A single histidine stands out among the aliphatic, polar and charged side chains on one largely helical face of YciH, the stress response translation initiation inhibitor of a Thermoproteota archaeon. This protein is the target, and the binder is a nanobody (VHH) of 124 residues. Binding has not been measured; every structure and outcome described here is a computational prediction.

Target sequence: MGGEFLNSGSEEDIFSIGEILESLDKEQRKIKIRSEKRKFGKDVTVIEGISEESAPEITKHLKSKLACGGTYKNGRIELQGAHKLAVKQILQSLGYPEENIILVD

Starting nanobody: EVQLVESGGGLVRAGGSLRLSCAASLRTSNIDPIFMGWFRQDPGKEREFVAAINTILGRTSYPDSVKGRFTISKDNARNAVYLQMNNLKPEDTAVYYCAVADPINLKGGKFDYWGQGTQVTVSS

Computed backbone of the complex, before any changes:
Amino acid sequence: MGGEFLNSGSEEDIFSIGEILESLDKEQRKIKIRSEKRKFGKDVTVIEGISEESAPEITKHLKSKLACGGTYKNGRIELQGAHKLAVKQILQSLGYPEENIILVD
Amino acid sequence: EVQLVESGGGLVRAGGSLRLSCAASLRTSNIDPIFMGWFRQDPGKEREFVAAINTILGRTSYPDSVKGRFTISKDNARNAVYLQMNNLKPEDTAVYYCAVADPINLKGGKFDYWGQGTQVTVSS
């Protein structure tokens, strides 16, 4: 019946990041990443499903990691360039489960 | 090749405050200390989780024993993580360890790098 962070087993110095963050974990939403063509044929990577609370910091982090422009507007993060696979990898490193990250063609 | 150095430990009277710092020294520029935490251990007891932070998303986690008294934070300008400990009790006496998880090993779900610890002693 362990609902809290407890090390009740033998050799109980094992600490799971997932278990530690579960009390604040809101990672149940699906995140969709798609590529779009915009005016003049420019590629844009669009990310939907990030909460409004998290989106400013995630946008800043993505722009820094990918050295690209971008913004958060109208419920979506938009990044200049074609970054769909790289964005998926970066979001996984931030703790988003792979099964909740959907690549849309 | 992450080195973690804790500081800020010491002797304090019950009801007092201390601020622990953890500085990360990285040998490679591609390691980003996103998941960081504080743990503590008394001699003869199991190591206890104290606080954790996702430094990008700002999510924090605390056990009930320290909620409302301890706050973990990151200072990006100084590349440091802090543990503010208020209203300290004798039960908080322990060696406090800073830890960092390697984002590449996130599926393993554990903290990979640990400091050597700093002693906190709370007297009556």
């Amino acid at each position: 019946m362990g609902g809290e962070f407890l090390n009740s087993g033998s050799e109980e110095d094992i600490f799971s990041i997932g278990e530690i963050l579960e009390s604040l974990d809101k990672e149940q939403r699906k995140i969709k990443i798609r590529s779009e063509k915009r005016k003049f044929g420019k590629d844009v990577t669009v990310i939907e499903g990030i909460s409004e609370e998290s989106a400013p910091e995630i946008t800043k982090h993505l722009k820094s990691k990918l050295a690209c422009g971008g913004t958060y507007k109208n419920g979506r993060i938009e990044l200049q360039g074609a970054h769909k696979l790289a964005v998926k990898q970066i979001l996984q490193s931030l703790g988003y489960p792979e099964e909740n990250i959907i690549l849309v063609d | 090749e992450v080195q973690l150095v804790e500081s800020g430990g010491g002797l304090v009277r019950a009801g007092g405050s201390l601020r622990l710092s953890c500085a990360a020294s990285l040998r490679t520029s591609n390691i980003d200390p996103i998941f960081m935490g504080w743990f503590r251990q008394d001699p003869g007891k199991e190591r206890e989780f104290v606080a954790a932070i996702n430094t990008i998303l700002g999510r924090t986690s605390y056990p009930d024993s320290v909620k409302g008294r301890f706050t973990i934070s990151k200072d990006n300008a100084r590349n440091a993580v802090y543990l503010q400990m208020n209203n300290l009790k004798p039960e908080d006496t322990a060696v406090y360890y800073c830890a960092v998880a390697d984002p590449i090993n996130l599926k393993g779900g554990k903290f990979d790098y640990w400091g050597q610890g700093t002693q906190v002693t709370v007297s009556s």

Residues are numbered sequentially along each chain, not by an antibody scheme. Replacements are always in the binder, and each variant is compared with the reference, the best design up to that point. The starting nanobody is the first reference. It has no reliably modelled position on the target, so its residues cannot be assigned contacts.

The first variant combines L to Q at position 57 with T to K at position 60, both in CDR2. One would expect it to bind the target more weakly than the reference. Its placement is also uncertain. The pair removes a hydrophobic side chain and adds a positive charge, and the two effects cannot be separated here.

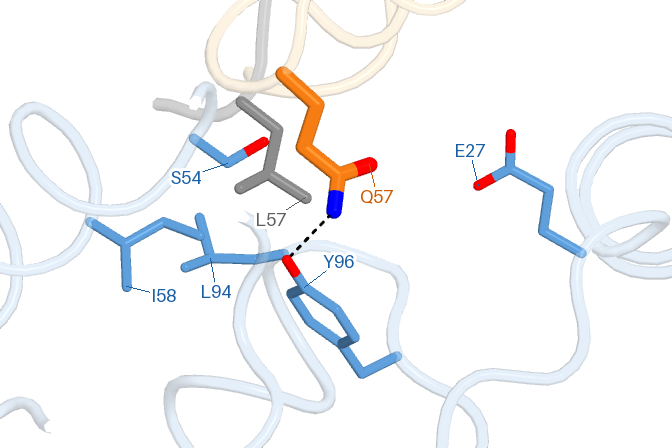
L to Q at position 57 with target E27, S54, I58, L94 and Y96; in the close-ups, the old side chain is gray, the new one orange and target residues blue. These views use one predicted model apiece and draw its polar contacts as dashes; the text follows the consensus of the predictions, so the two can differ.

In CDR1, the replacement F to L at position 35 removes an aromatic ring with no known partner. It is predicted to render the binder less potent at binding the target. No dependable pose emerges, but since leucine is still hydrophobic, the size or flatness of the ring may matter.

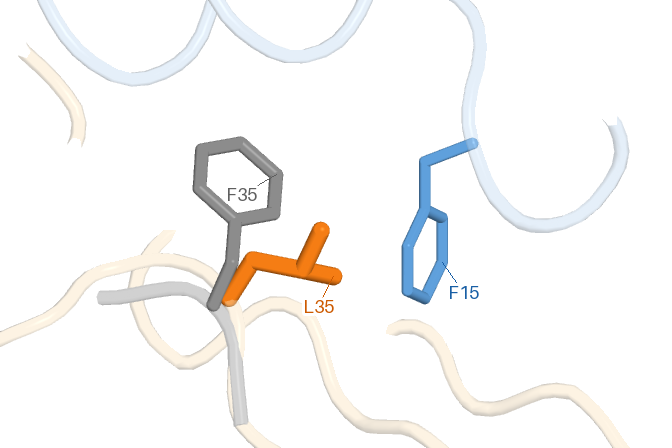
F to L at position 35 with target F15, the old binder overlaid on the new pose.

N to G at position 54 strips a CDR2 residue of its side chain, whose contacts are undefined. Taken alone, this variant may well bind less tightly than the reference, according to the model. The complex stays unresolved. Glycine offers no side-chain hydrogen bonds and loosens the backbone, and either could be costly.

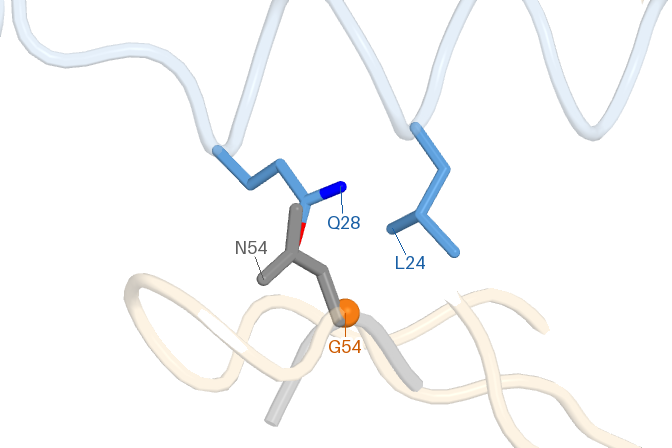
N to G at position 54 with target L24 and Q28, the old binder overlaid on the new pose.

G to I at position 109 puts a branched side chain into CDR3 where there was none. Predicted affinity stays about level with the reference, and the replacement is not kept. The added bulk seems tolerated, but it does not settle the binder on the target.

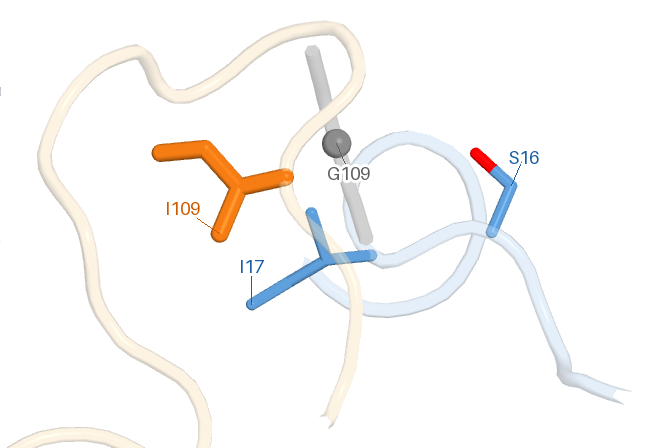
G to I at position 109 with target S16 and I17.

F to E at position 35 exchanges the CDR1 ring for a carboxylate. Modelled binding is worse than that of the reference. No contacts can be assigned, although a charge would be a poor substitute if this position needs to be buried against nonpolar surface.

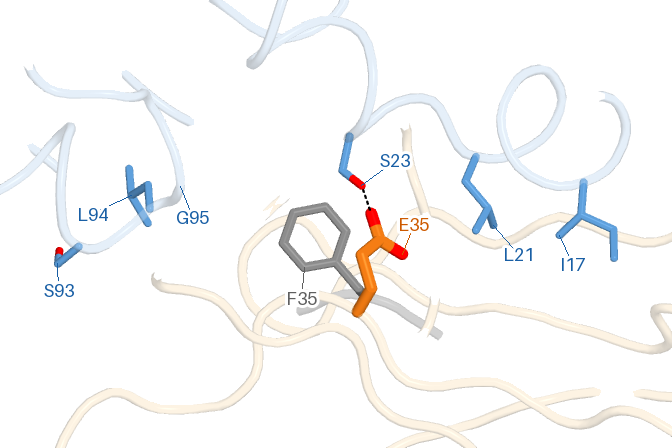
F to E at position 35 with target I17, L21, S93, L94 and G95.

F to S at position 35 puts a small, neutral, polar residue in place of the same ring. One would expect weaker binding than with the reference, and the pose remains doubtful. Leucine, glutamate and serine all fall short, which points to loss of the large aromatic side chain as the shared cause.

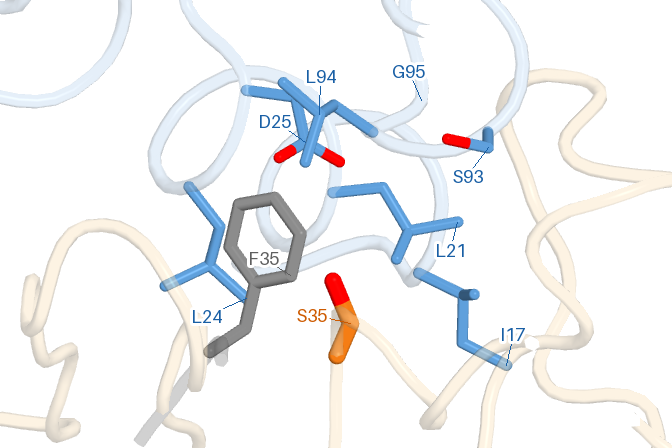
F to S at position 35 with target I17, L21, L24 and L94.

In CDR3, K to G at position 107 removes a long, positively charged side chain with no assigned partner. The prediction is for a less potent binder than the reference. Without a credible complex, lost charge cannot be distinguished from added loop flexibility.

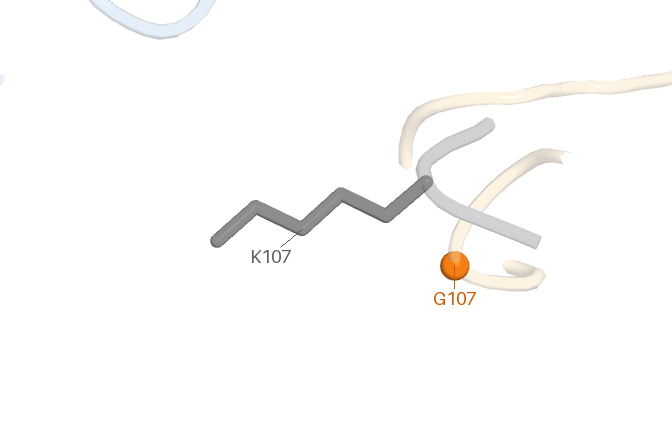
K to G at position 107, the old binder overlaid on the new pose, with no target residue near enough to draw.

F to L at position 111 shrinks a CDR3 aromatic residue whose contacts are likewise unknown. By prediction, this variant may well bind less tightly than the reference. Its position on the target is unsettled; leucine perhaps fills less of the space that the ring occupies.

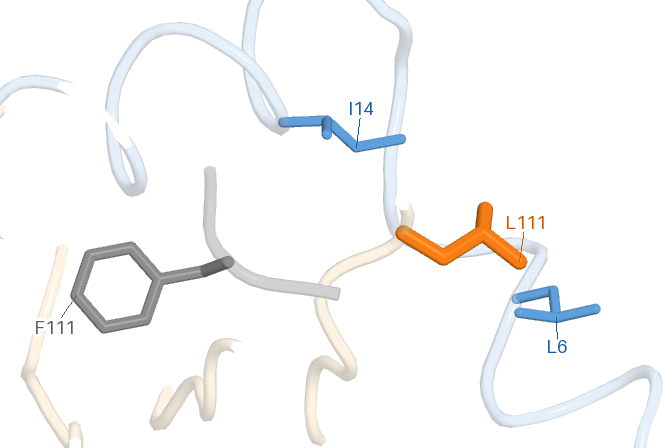
F to L at position 111 with target L6 and I14, the old binder overlaid on the new pose.

Another variant pairs L to F at position 57 with F to Y at position 111, enlarging a side chain in each of CDR2 and CDR3. Computed affinity is diminished relative to the reference. No contacts explain this, and either the new ring or the new hydroxyl could be responsible.

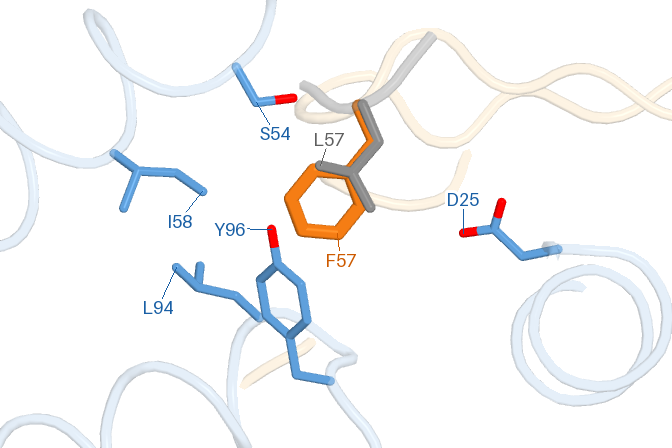
L to F at position 57 with target D25, S54, I58, L94 and Y96, the old binder overlaid on the new pose.

A to L at position 101 extends a small CDR3 residue that has no established contact. Predicted binding is on par with that of the reference. The new leucine does rest against target L21, a natural hydrophobic pairing, but this apparently adds too little to matter, and the replacement is not carried forward.

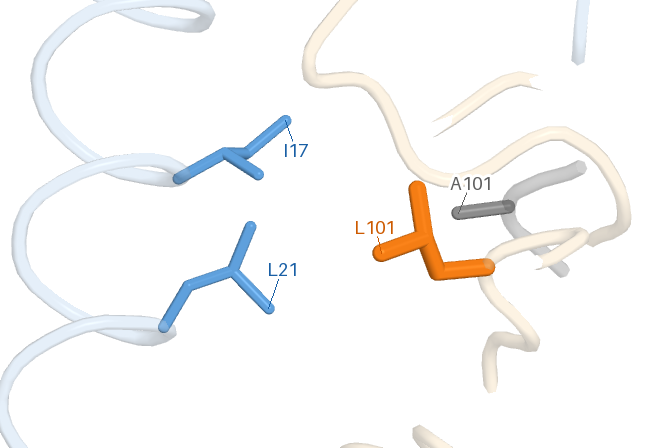
A to L at position 101 with target I17 and L21.

L to Q at position 106 makes a CDR3 side chain polar while roughly preserving its size. One would expect this variant to bind more weakly than the reference. Neither residue can be placed against the target with confidence, so the leucine might serve either the interface or the loop's own structure.

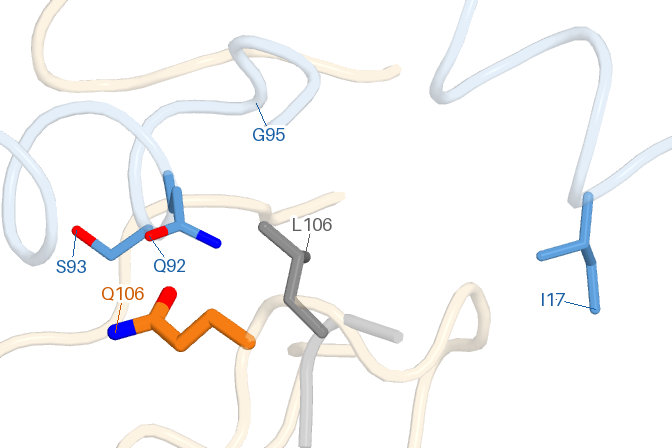
L to Q at position 106 with target I17, Q92, S93 and G95.

L to Q at position 57 is next made alone, with binder T60 left intact. In the model, it renders the binder less potent than the reference, again without a trustworthy pose. Glutamine is thus unfavorable even without the lysine at position 60, plausibly because position 57 needs a nonpolar side chain.

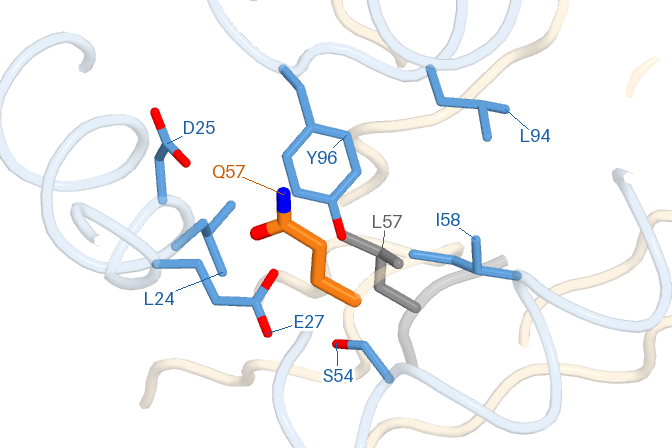
L to Q at position 57 with target L24, E27, S54, I58 and L94.

D to Y at position 32 trades a short CDR1 acid, with no identified partner, for a large neutral ring. Taken alone, it is predicted to bind less tightly than the reference. The structure does not show whether the missing charge or the extra bulk is at fault.

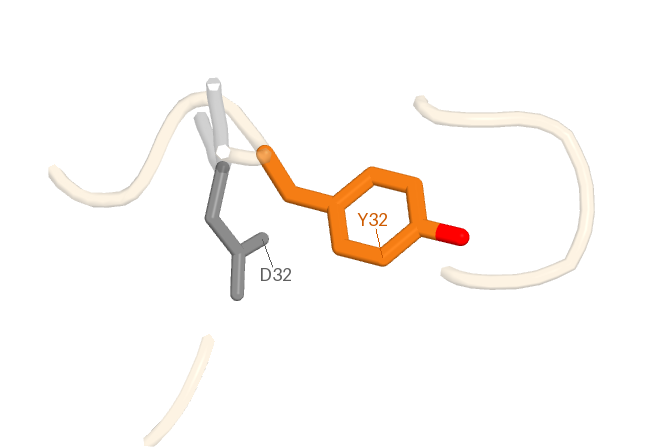
D to Y at position 32, the old binder overlaid on the new pose, with no target residue near enough to draw.

D to Y at position 32 is then combined with T to N at position 60, in CDR2. Expected affinity is diminished versus the reference, and the placement is still unreliable. Asparagine does not rescue the tyrosine variant, and its own effect remains unknown.

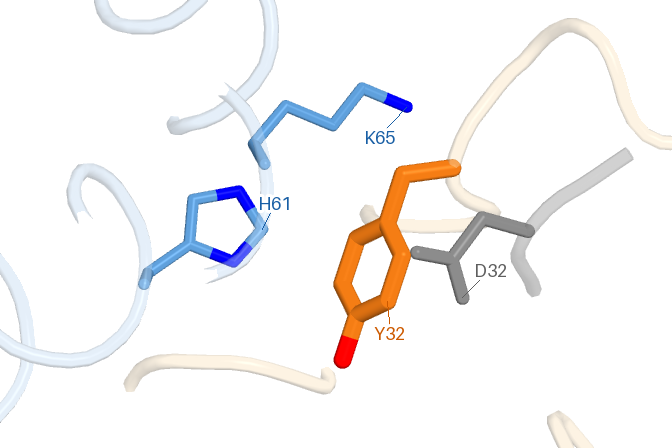
D to Y at position 32 with target H61 and K65.

I to F at position 34 replaces a branched CDR1 side chain, also without defined contacts, with an aromatic one. Computed binding is worse than that of the reference. No firm pose is available to explain it; a larger, purely nonpolar ring is evidently no help in this background.

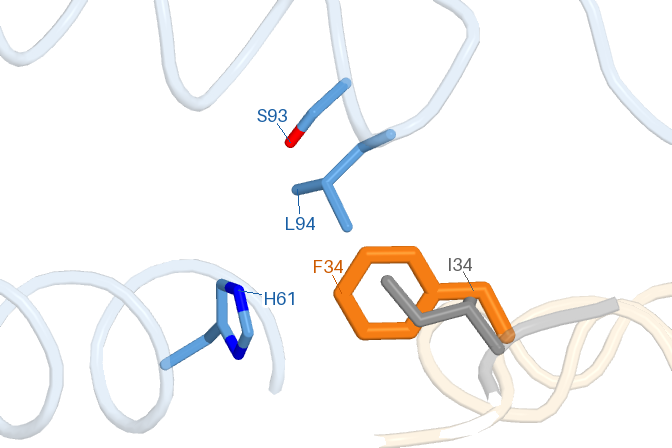
I to F at position 34 with target H61, S93 and L94.

I to A at position 104 is made together with K to R at position 110, both at CDR3 residues with no assigned contacts. One would expect this variant to bind far more tightly than the reference, and it becomes the new reference. The binder can now be placed on the target, yet A104 makes no persistent contact and R110 only grazes target I17. These contacts do not account for so large a change. The smaller alanine might relieve crowding, or the arginine might help organize the loop, but neither replacement can be credited individually.

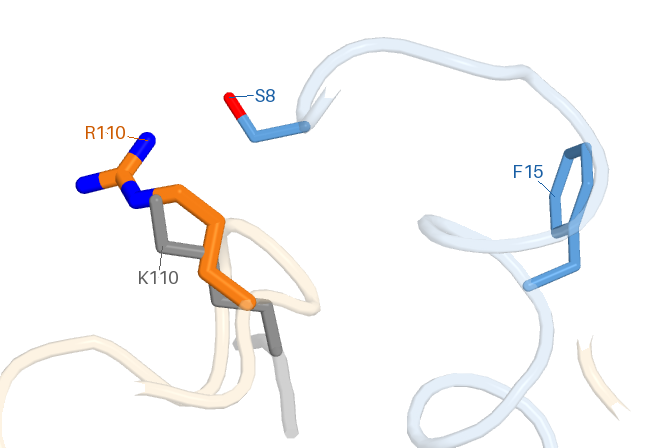
K to R at position 110 with target S8 and F15.

On this background, N to H at position 54 alters a CDR2 residue that hydrogen-bonds to the backbone of target L94. The replacement is predicted to make the binder more potent than the reference, and it is carried forward. Histidine keeps the backbone hydrogen bond and also lays its ring against target I20 and L94. The likely advantage is that one side chain now satisfies a polar group and covers the hydrophobic surface beside it, whereas the glycine tried earlier can do neither with a side chain.

Contacts shift elsewhere too, and may contribute. Binder R47 gains a salt bridge to target D13, binder I56 meets target E57, and binder L57 moves from target L24 to target S54. Binder I34 loses touch with target S93, as does binder R59 with target I20.

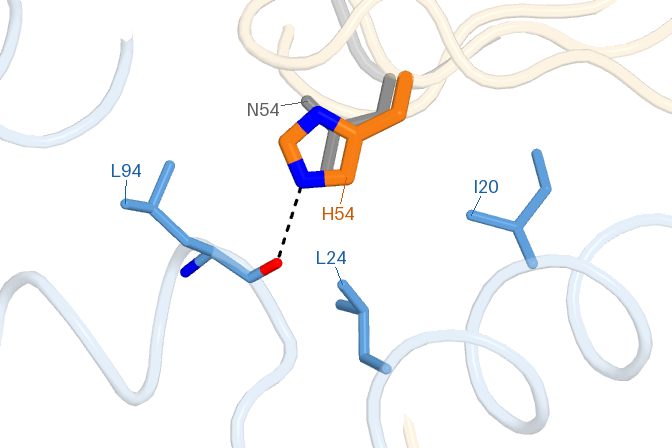
N to H at position 54 with target I20, L24 and L94.

I to Y at position 34 enlarges a CDR1 residue that, in the current reference, leans on target L94. The model suggests that this variant may well bind more tightly, and it becomes the reference. Tyrosine keeps the L94 contact, extends to target S93 and H61, and hydrogen-bonds to H61, while binder R59 loses a hydrogen bond to the backbone of target S23. A ring with a polar tip probably suits this spot, where a leucine adjoins a histidine. The hydroxyl could explain why tyrosine helps where phenylalanine did not, but phenylalanine was tried in the starting design, so the comparison is not a clean one.

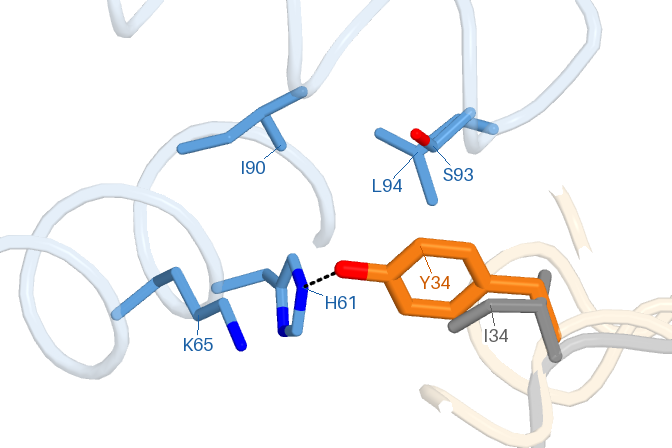
I to Y at position 34 with target H61, K65, I90, S93 and L94.

The best design overall carries four replacements: I to Y at position 34, N to H at position 54, I to A at position 104 and K to R at position 110. Its interface is modelled with confidence, and it is predicted to bind far better than the starting nanobody.

Final nanobody: EVQLVESGGGLVRAGGSLRLSCAASLRTSNIDPYFMGWFRQDPGKEREFVAAIHTILGRTSYPDSVKGRFTISKDNARNAVYLQMNNLKPEDTAVYYCAVADPANLKGGRFDYWGQGTQVTVSS

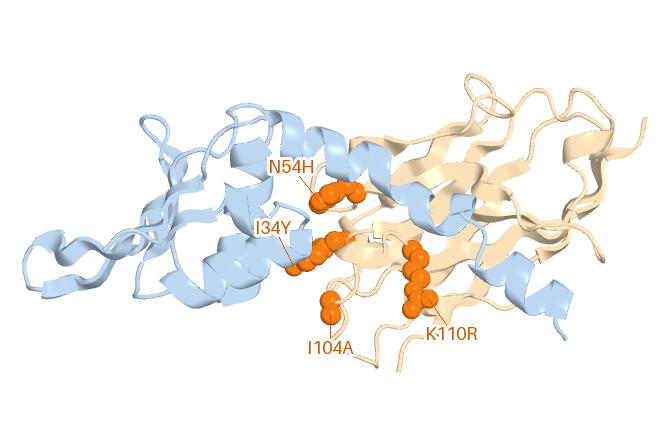
The whole final complex, with the target pale blue, the binder pale orange and the side chains that differ from the start as orange spheres.

For this target, the predictions favor aromatic coverage of the hydrophobic patch formed by I17, I20, L21 and L94. Binder F35 spans these residues and target G95, and binder F111 lies against target S16 and I17, which suggests why smaller side chains fare poorly at both positions. At the edge of the patch, rings that also form hydrogen bonds are preferred: histidine at position 54 for the backbone of target L94, and tyrosine at position 34 for target H61. Aliphatic side chains fit alongside, with binder I56 against target E57, H61 and L94, and binder L57 against target S54 and I58.

Around this core, the modelled interface pairs opposite charges. Binder D32 forms a salt bridge with target K65, which may explain the cost of tyrosine there, while binder R47 pairs with target D13 and binder R59 with target E27. In CDR3, the predictions favor keeping A104 and R110 together, the latter now resting on target I14.

The replacements to avoid, as predicted in the starting background, are leucine, glutamate or serine at position 35, tyrosine at 32, phenylalanine at 34, glycine at 54 or 107, glutamine at 57 or 106, and leucine at 111. Added hydrophobic bulk at position 101 or 109 brings no computed gain; the predictions favor larger side chains where they also supply a polar partner for the target.